The binder covered a patch of the thiamine biosynthesis protein ThiS made up of the strands near its N-terminus, an adjoining helix, the loop after that helix and a short stretch near the C-terminus. The binder was an antibody Fv with a heavy and a light chain. Every structure and outcome described here was computed, and none was measured in a laboratory.

Target sequence: MKITFNGQVMECNAQSLQAFISATDAKEPYAVALNGQFVPRSQCQSTILSEGDSIELLSPIQGG

Starting design: VH: EVQLVQSGAEVKKPGASVKVSCKASGYTSTDYIIHWVRQAPGQGLEWIGGIYVEYGIRIYRRKFQGRVTMTADTSTSTVYMELSSLRSEDTAVYYCARLYGRSFHYWGQGTLVTVSS VL: DVQVTQSPSSLSASVGDRVTITCRSSQSHSYFGFPHTLSWYLHKPGKAPQLLIYEASNRASGVPDRFSGSGSGTDFTLTISSLQPEDFATYYCMQYLNFIATFGQGTKVEIK

Structure prediction before any mutation:
């Protein structure tokens, strides 16, 4: 299926949001949004990806 | 101990496709990430895209979107990169590389693809 | 989109010289792991590229002590403290962020 990650189109066979995040090797802390909606970390494993989903991985604000 | 062995050199005409293989030896798992990088004559290294075999994640550089396809055959530990609608600018040495910890620790030997009329 | 610029594009040096190559990544609209994702590669014609430095400052296995990496944020440096005959090659930095690899344009180090 085709999805968008941080503005980049890619093909993905991962079925859950957690499986996708695991593949990113993202460094904590971060937040995840699916189609513009925040997804709590506890819900990522049960969140299923669909064709055309948009995933954003967000870092905390760097201190100034 | 990880070795990546690529298929041999190819000569193609404009408009054709090429499929380059990258066989991994020294491990038996499907949890590896293979990227493809090319170098045209007189040019630098250019990233083409990557495949995360375990999850079937495929990411292509925007300029190759629609012309490149990456696949895997886990029974033979082999990844393929197919580039279609070839032009003379696609003449390059194509490398596969295995990603660990966000760096390319292992590289294939390279495959020369020549596109000439 | 992340852009990665190396400086200089080429340089001439003698055996024993100290060589410094810089790599600058552009600011993207997202801040993911920048200090830990930059790596340096050596490439000679007819050979596969070779990893020298990963995570900005860690030498890969078998890489001589004369190679060192430093930097954070958007600015990174590869230093060769005493250039040897086998070090004449093209050097690339690469930033990896969330499945996307971006190479610098390369720095060719030539014999003076």
């Amino acid at each position: 299926m085709k999805i968008t990650f941080n503005g980049q189109v890619m093909e993905c066979n991962a079925q859950s949001l957690q499986a996708f995040i695991s593949a990113t090797d993202a460094k904590e802390p971060y937040a995840v949004a699916l189609n513009g909606q925040f997804v709590p970390r506890s819900q990522c494993q049960s969140t299923i990806l669909s064709e055309g989903d948009s995933i954003e991985l967000l870092s905390p604000i760097q201190g100034g | 101990e990880v070795q990546l062995v690529q298929s041999g050199a190819e000569v193609k005409k404009p408009g054709a496709s090429v499929k380059v293989s990258c066989k991994a030896s020294g491990y038996t798992s499907t949890d590896y990430i293979i990227h493809w990088v090319r170098q045209a004559p007189g040019q630098g290294l250019e990233w083409i895209g990557g495949i995360y075999v375990e999850y079937g994640i495929r990411i292509y550089r925007r300029k190759f979107q629609g012309r490149v396809t990456m696949t895997a055959d886990t029974s033979t530990s082999t990844v393929y990169m197919e580039l279609s609608s070839l032009r003379s600018e696609d003449t390059a040495v194509y490398y596969c590389a295995r990603l660990y910890g966000r760096s390319f620790h292992y590289w294939g030997q390279g495959t020369l693809v020549t596109v000439s009329s | 989109d992340v852009q990665v610029t190396q400086s200089p594009s080429s340089l001439s040096a003698s055996v024993g010289d100290r060589v410094t190559i810089t790599c600058r990544s552009s600011q993207s609209h997202s801040y993911f792991g920048f200090p830990h994702t930059l790596s340096w590669y050596l490439h000679k014609p007819g050979k596969a590229p070779q990893l020298l430095i990963y995570e900005a400052s860690n030498r890969a296995s078998g890489v001589p002590d004369r190679f060192s990496g430093s930097g954070s944020g958007t600015d990174f440096t590869l230093t060769i403290s005493s250039l040897q005959p086998e070090d004449f090659a093209t050097y690339y930095c690469m930033q990896y962020l969330n499945f996307i690899a971006t190479f610098g344009q390369g720095t060719k180090v030539e014999i003076k």

Numbering runs sequentially along each chain rather than following an antibody scheme, and residues not marked heavy or light belong to the target.

In the starting design, CDR-H2 made backbone hydrogen bonds with Glu11, Asn13 and Ala14 and laid its side chains against the strands and helix. Heavy Arg102 formed a salt bridge with Asp25. Light Phe99 sat among Phe5, Met10, Phe20, Ala23 and Thr24, while light Phe32 reached Asn6, Leu58 and Ser59.

Variant 1 combined heavy Arg58Leu, heavy Arg102Phe and light Tyr31Arg, and ranked worse than the start. Heavy Arg58 in CDR-H2 had paired its backbone with Glu11, and light Tyr31 in CDR-L1 had only grazed Gln62. The variant could not be placed reliably on the target. Phenylalanine cannot keep the salt bridge from CDR-H3 to Asp25, a plausible cost, though one not tested alone.

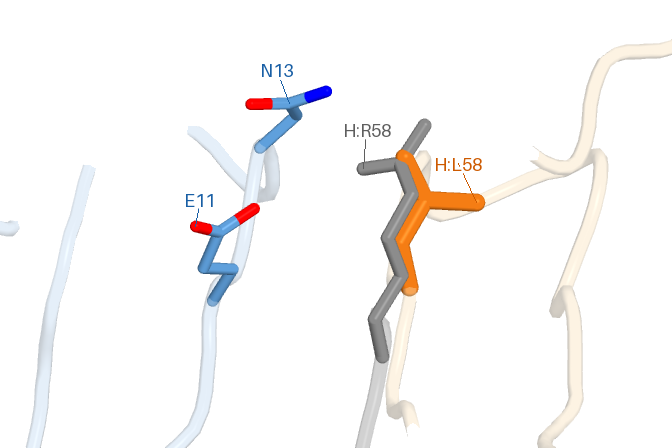
Heavy Arg58Leu with target Glu11 and Asn13, showing the old side chain in gray, the new one in orange and target residues in blue. Only one of the repeated predictions is pictured each time, with dashes for its possible hydrogen bonds; only those that persist from model to model count as bonds in the text.

Variant 2 made heavy Tyr52His, light Tyr31Thr and light Phe99Tyr, and predicted binding was weaker than for the start. Heavy Tyr52 had rested on Ala23 in the helix, and light Phe99 in CDR-L3 had occupied a mostly nonpolar site. An added hydroxyl there may have been hard to bury, but the new pose was too uncertain to show it.

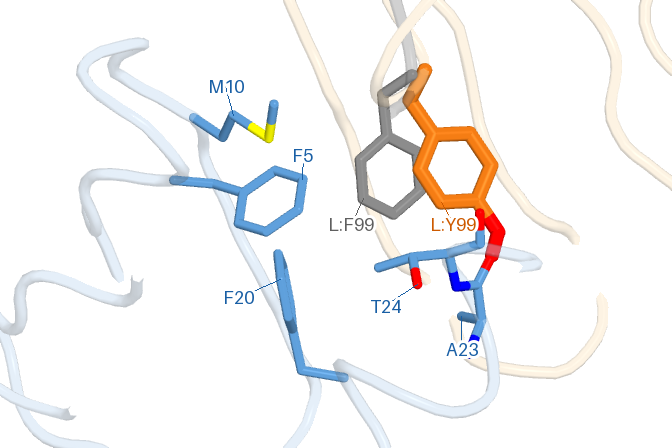
Light Phe99Tyr with target Phe5, Met10, Phe20, Ala23 and Thr24.

Variant 3, with heavy Tyr55Trp, heavy Gly56Asn, light Phe32Gln and light Phe99Ile, ranked below the start. Heavy Tyr55 had bonded through its backbone to Asn13 and Ala14 while lying against Ala14, Ala19 and Ala23. No dependable pose emerged. Larger side chains may have crowded this turn of CDR-H2, and the light chain also gave up two rings that had pressed against the target.

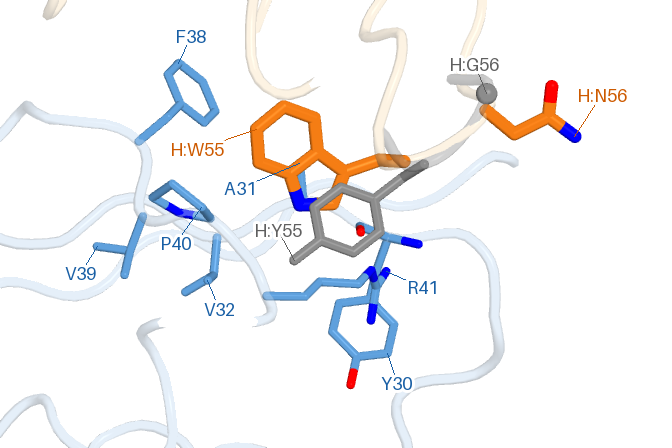
Heavy Tyr55Trp and Gly56Asn, with the old binder overlaid on the new pose and target residues including Tyr30, Phe38 and Arg41.

Variant 4 changed three neighbours in CDR-H2 through heavy Ile57Trp, Arg58Ile and Ile59Asp, and ranked worse, leaving the start as the running best. Heavy Ile57 had contacted Cys12 and Phe20, and heavy Ile59 had contacted Gln8 and Met10. The new contacts were unresolved, but a bulky ring at the first site or a charge beside methionine could have spoiled that packing.

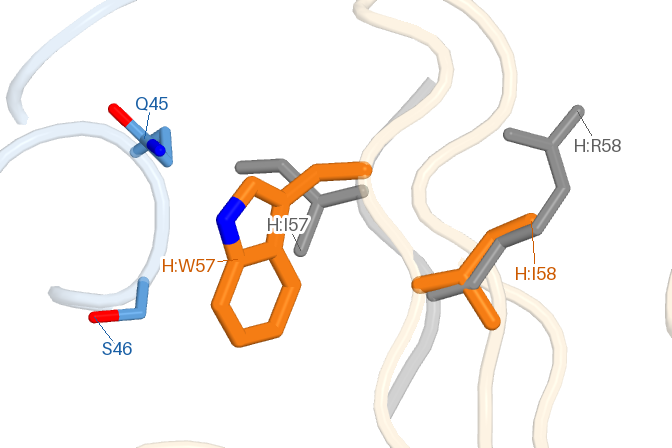
Heavy Ile57Trp and Arg58Ile with target Gln45 and Ser46, the old binder overlaid on the new pose.

Variant 5 carried heavy Tyr52Asp, heavy Arg58Ile and light Asn98Asp, and ranked better, so all three were kept in the running best. Heavy Ile58 retained the backbone bond to Glu11 and added packing against it. Isoleucine favors an extended backbone, which may have suited pairing with a target strand. Heavy Asp52 only brushed Ala23, light Asp98 stayed against Phe5, and the unchanged light Phe32 gained contacts with Thr24 and Ala26. No single substitution could be credited, and heavy Arg58Ile had also been part of the weaker-ranking variant 4.

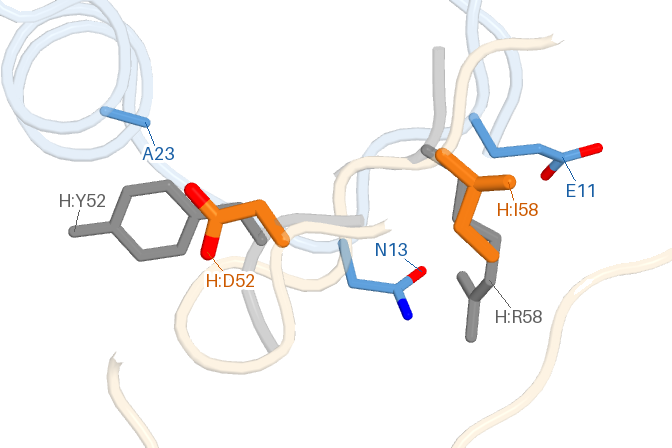
Heavy Arg58Ile and Tyr52Asp with target Glu11, Asn13 and Ala23.

Variant 6 introduced heavy Ile58Tyr, light Phe34Gly and light Asp98Asn, and predicted binding was far weaker than for the running best. It replaced the isoleucine lying on Glu11 and removed the ring of light Phe34 from Lys27. Glycine may also have loosened CDR-L1, although without a trustworthy pose the cause stayed open.

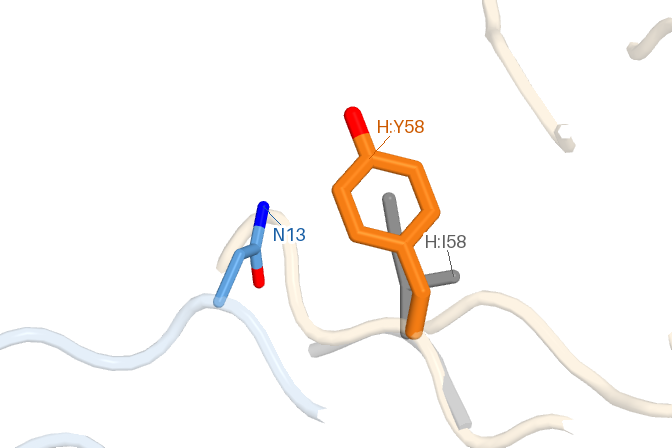
Heavy Ile58Tyr with target Asn13, the old binder overlaid on the new pose.

Variant 7 brought together heavy Ile57Met, light His29Ser, light Phe32Glu and light Phe99Ser, and ranked far worse. In the running best, light Phe32 lay against Phe5, Thr24, Ala26 and Leu57, and light Phe99 still filled its site, whereas light His29 hardly met Gln62. The variant's placement was uncertain. Exchanging two rings for a carboxylate and a small hydroxyl group probably left the nonpolar surface around Phe5 poorly covered.

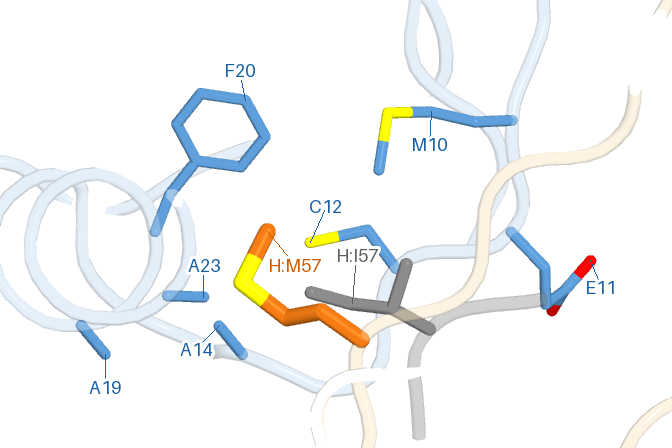
Heavy Ile57Met with target residues including Met10, Cys12 and Phe20.

Variant 8 consisted of heavy Ile59His, light Phe32Val and light Ile100Tyr, and fell far below the running best. Both isoleucines had touched Gln8, with the heavy one also on Met10. Rings may have fitted badly against that strand, and valine has less reach than phenylalanine, but no reliable structure supported either explanation.

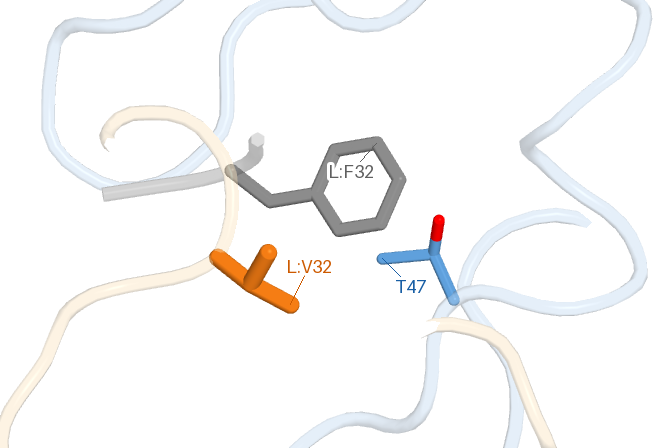
Light Phe32Val with target Thr47, the old binder overlaid on the new pose.

Variant 9 made heavy Gly101Asp, light Pro35Val and light Asp98Asn, and predicted binding was stronger, making it the running best. Light Pro35 had no lasting contact, whereas light Val35 formed a backbone hydrogen bond with Asp25 and leaned on Lys27. Proline lacks an amide hydrogen and restricts the backbone, so replacing it may have let CDR-L1 pair with this target loop. Light Asn98 kept its contact with Phe5 and hydrogen-bonded to Asp25, which an aspartate might have repelled. Heavy position 101 made no steady contact before or after. Elsewhere, heavy Arg102 gained packing on Asp25 and light Phe34 on Phe5 and Leu57, while light Phe32 left Thr24.

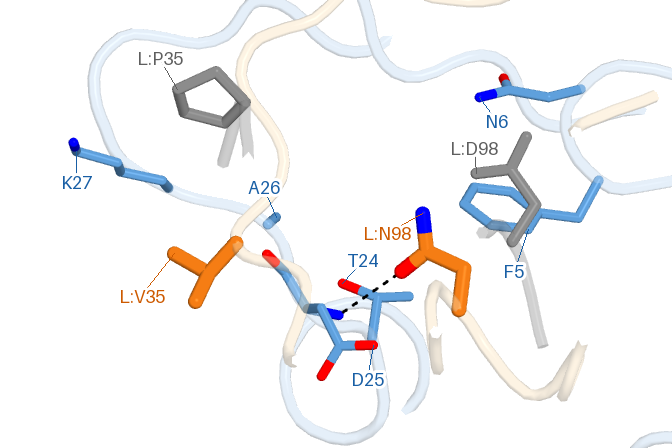
Light Asp98Asn and Pro35Val with target residues including Phe5, Asp25 and Lys27.

Variant 10, with heavy Leu99Glu, heavy Arg102Lys, light Val35Pro and light Leu97Ser, ranked far worse. With proline back, light position 35 lost its contacts with Asp25 and Lys27, and the hydrogen bonds from light Asn98 to Asp25 also disappeared. Heavy Lys102 kept the salt bridge but not the packing, light Ser97 lost a faint touch on Asp25, and heavy Glu99 made no steady contact. This suggested that pairing charges with Asp25 did not make up for the close contacts lost around it.

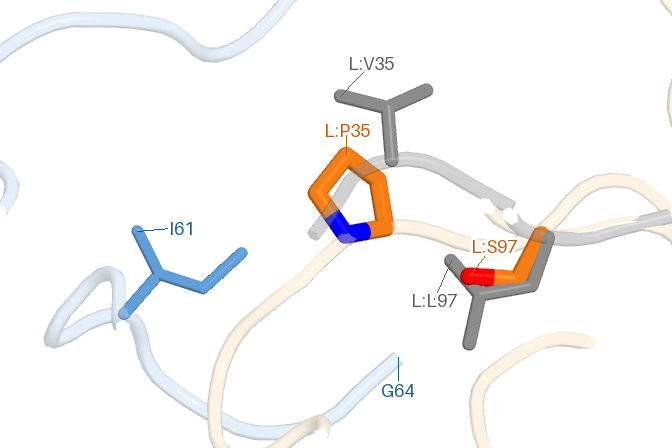
Light Val35Pro and Leu97Ser with target Ile61 and Gly64, the old binder overlaid on the new pose.

Variant 11 combined light Gly33Arg, Leu97Ile, Phe99Gln and Ile100Phe, and predicted binding was much weaker. The backbone of light Gly33 had bonded to Ser59, and light Phe99 and Ile100 had covered the surface from Gln8 to the helix. The pose was unresolved. Every replacement of light Phe99, whether by tyrosine, isoleucine, serine or glutamine, had come in a variant that ranked worse, which hinted at a preference for phenylalanine without isolating it.

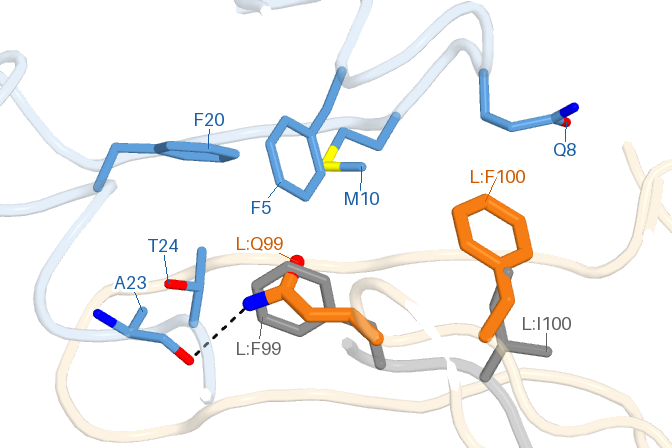
Light Phe99Gln and Ile100Phe with target residues including Phe5, Gln8, Met10 and Phe20.

Variant 12 introduced heavy Asp52Lys, heavy Arg102His, light Gly33Trp and light Leu97Tyr, and ranked better, taking all four into the running best. Light Trp33 spread across Tyr30, Leu57, Leu58 and Ser59 and made a backbone hydrogen bond with Lys27. Covering that largely hydrophobic surface with a broad ring was a plausible source of the gain. Heavy Lys52 reached Ala23, which the aspartate had no longer contacted, and heavy His102 packed against Asp25 with a hydrogen bond in place of the salt bridge. Light Tyr97 had no steady contact, and light Phe34 gained one with Asp25. The improvement came despite lost backbone bonds from heavy Tyr55 to Ala14, heavy Gly56 to Asn13 and light Val35 to Asp25.

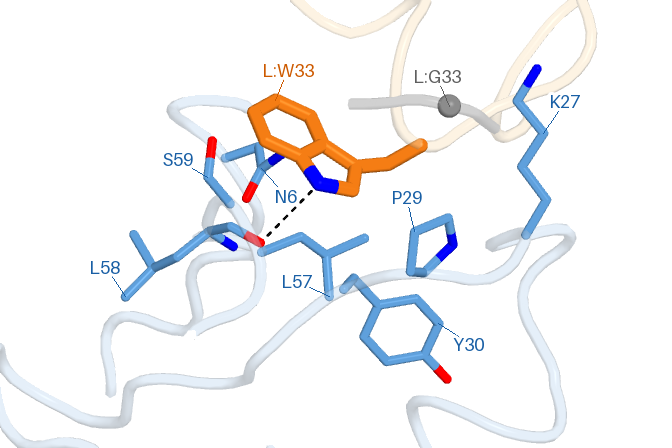
Light Gly33Trp with target residues including Lys27, Tyr30, Leu57, Leu58 and Ser59.

Variant 13 carried heavy Tyr55Phe, heavy Ile58Met, light Tyr31Asp and light Phe32Ser, and ranked far worse. Heavy Phe55 held on to Ala23 but lost Ala14, Ala19 and the backbone bond to Asn13, and heavy His102 came away from Asp25. Heavy Met58 preserved the Glu11 contacts, and the two light positions had only skimmed Lys27. New hydrogen bonds to Asn13, Ala23 and Pro29 apparently did not compensate. The tyrosine hydroxyl may have helped seat CDR-H2, though indirect effects of the other substitutions remained possible.

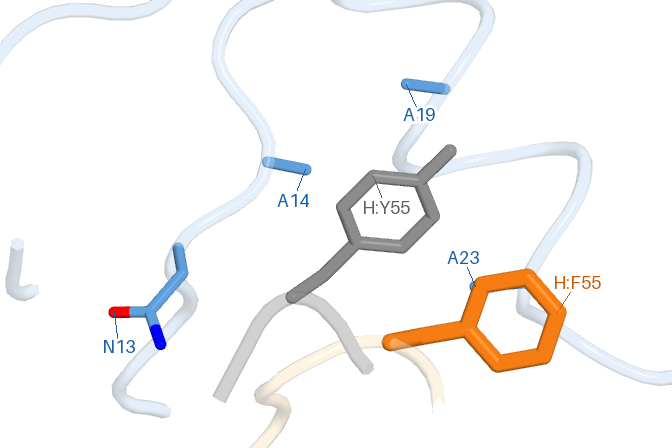
Heavy Tyr55Phe with target Asn13, Ala14, Ala19 and Ala23.

Variant 14 made heavy Lys52Arg, heavy Gly56Asn and light Phe32Tyr, and predicted binding weakened sharply. Each new residue found a contact: heavy Arg52 bonded to the backbone of Ala23, heavy Asn56 met Asn13, and light Tyr32 met Ile61. However, the binder shifted, heavy Tyr55 left Ala14 and Ala19, and heavy Ile58 stopped packing against Glu11. As in variant 3, the turn may have needed the small size or flexibility of glycine.

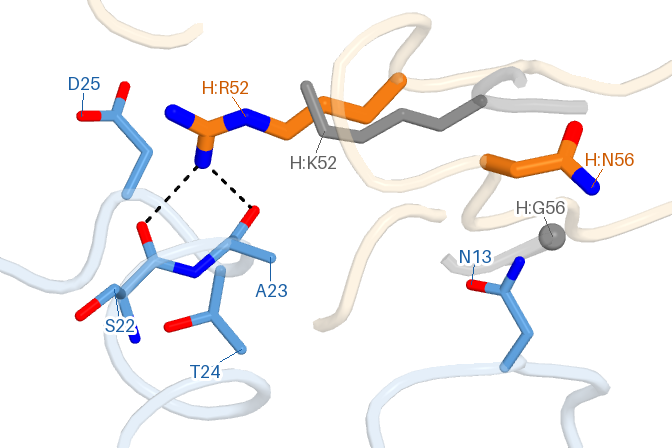
Heavy Lys52Arg and Gly56Asn with target residues including Asn13, Ser22 and Ala23.

Variant 15, with heavy Ile58Tyr, heavy His102Tyr and light Trp33Met, ranked far below the running best. Light Met33 kept none of the tryptophan's contacts. In an altered pose, heavy Tyr58 paired with Asn13 instead of Glu11, and heavy Tyr102 bonded to the backbone of Asp25 and lay against Lys27. Heavy Tyr55 lost Asn13 and Ala14, and heavy Ile59 lost Gln8. Although other contacts formed, CDR-H2 seemed to have slipped out of register with the target strand.

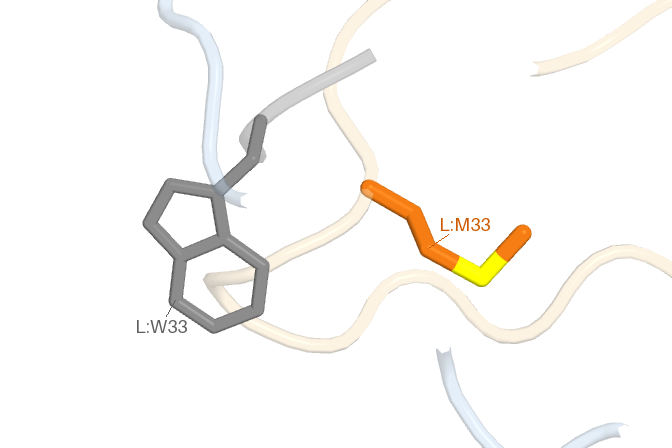
Light Trp33Met, with the old binder overlaid on the new pose and no target residue near enough to draw.

The best design overall was variant 12, which ranked far better than the start and had a confidently predicted interface. It differed from the start by heavy Tyr52Lys, Arg58Ile, Gly101Asp and Arg102His, and by light Gly33Trp, Pro35Val and Leu97Tyr.

Final design: VH: EVQLVQSGAEVKKPGASVKVSCKASGYTSTDYIIHWVRQAPGQGLEWIGGIKVEYGIIIYRRKFQGRVTMTADTSTSTVYMELSSLRSEDTAVYYCARLYDHSFHYWGQGTLVTVSS VL: DVQVTQSPSSLSASVGDRVTITCRSSQSHSYFWFVHTLSWYLHKPGKAPQLLIYEASNRASGVPDRFSGSGSGTDFTLTISSLQPEDFATYYCMQYYNFIATFGQGTKVEIK

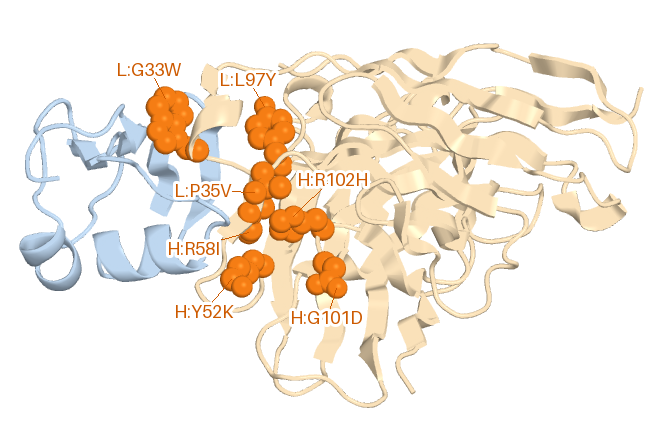
The whole final complex, with the target pale blue, the binder pale orange and side chains that differ from the start as orange spheres.

Because substitutions always came in groups, the preferences at single positions remained inferences. On the heavy chain, the predictions favored a CDR-H2 whose backbone paired with Glu11 and Asn13, with heavy Tyr55 over Ala14, Ala19 and Ala23, heavy Gly56 beside it, and heavy Lys52 reaching Ala23. Isoleucines suited heavy positions 57 to 59, against Phe20, Glu11, Gln8 and Met10. Heavy position 102 did best with histidine or arginine, which offered Asp25 both a polar partner and packing.

On the light chain, the predictions favored broad aromatic cover, with light Trp33 over Tyr30 and Leu57 to Ser59, and light Phe34 on Phe5 and Leu57. They also favored valine over proline at light position 35, light Asn98 against Phe5, light Ile100 against Gln8, and keeping light Phe99, although its packing in the final design was limited to Thr24. They argued against trading the light chain's interface rings for small or polar residues, placing bulky rings at heavy positions 57 to 59, and accepting new hydrogen bonds at the price of unseating CDR-H2.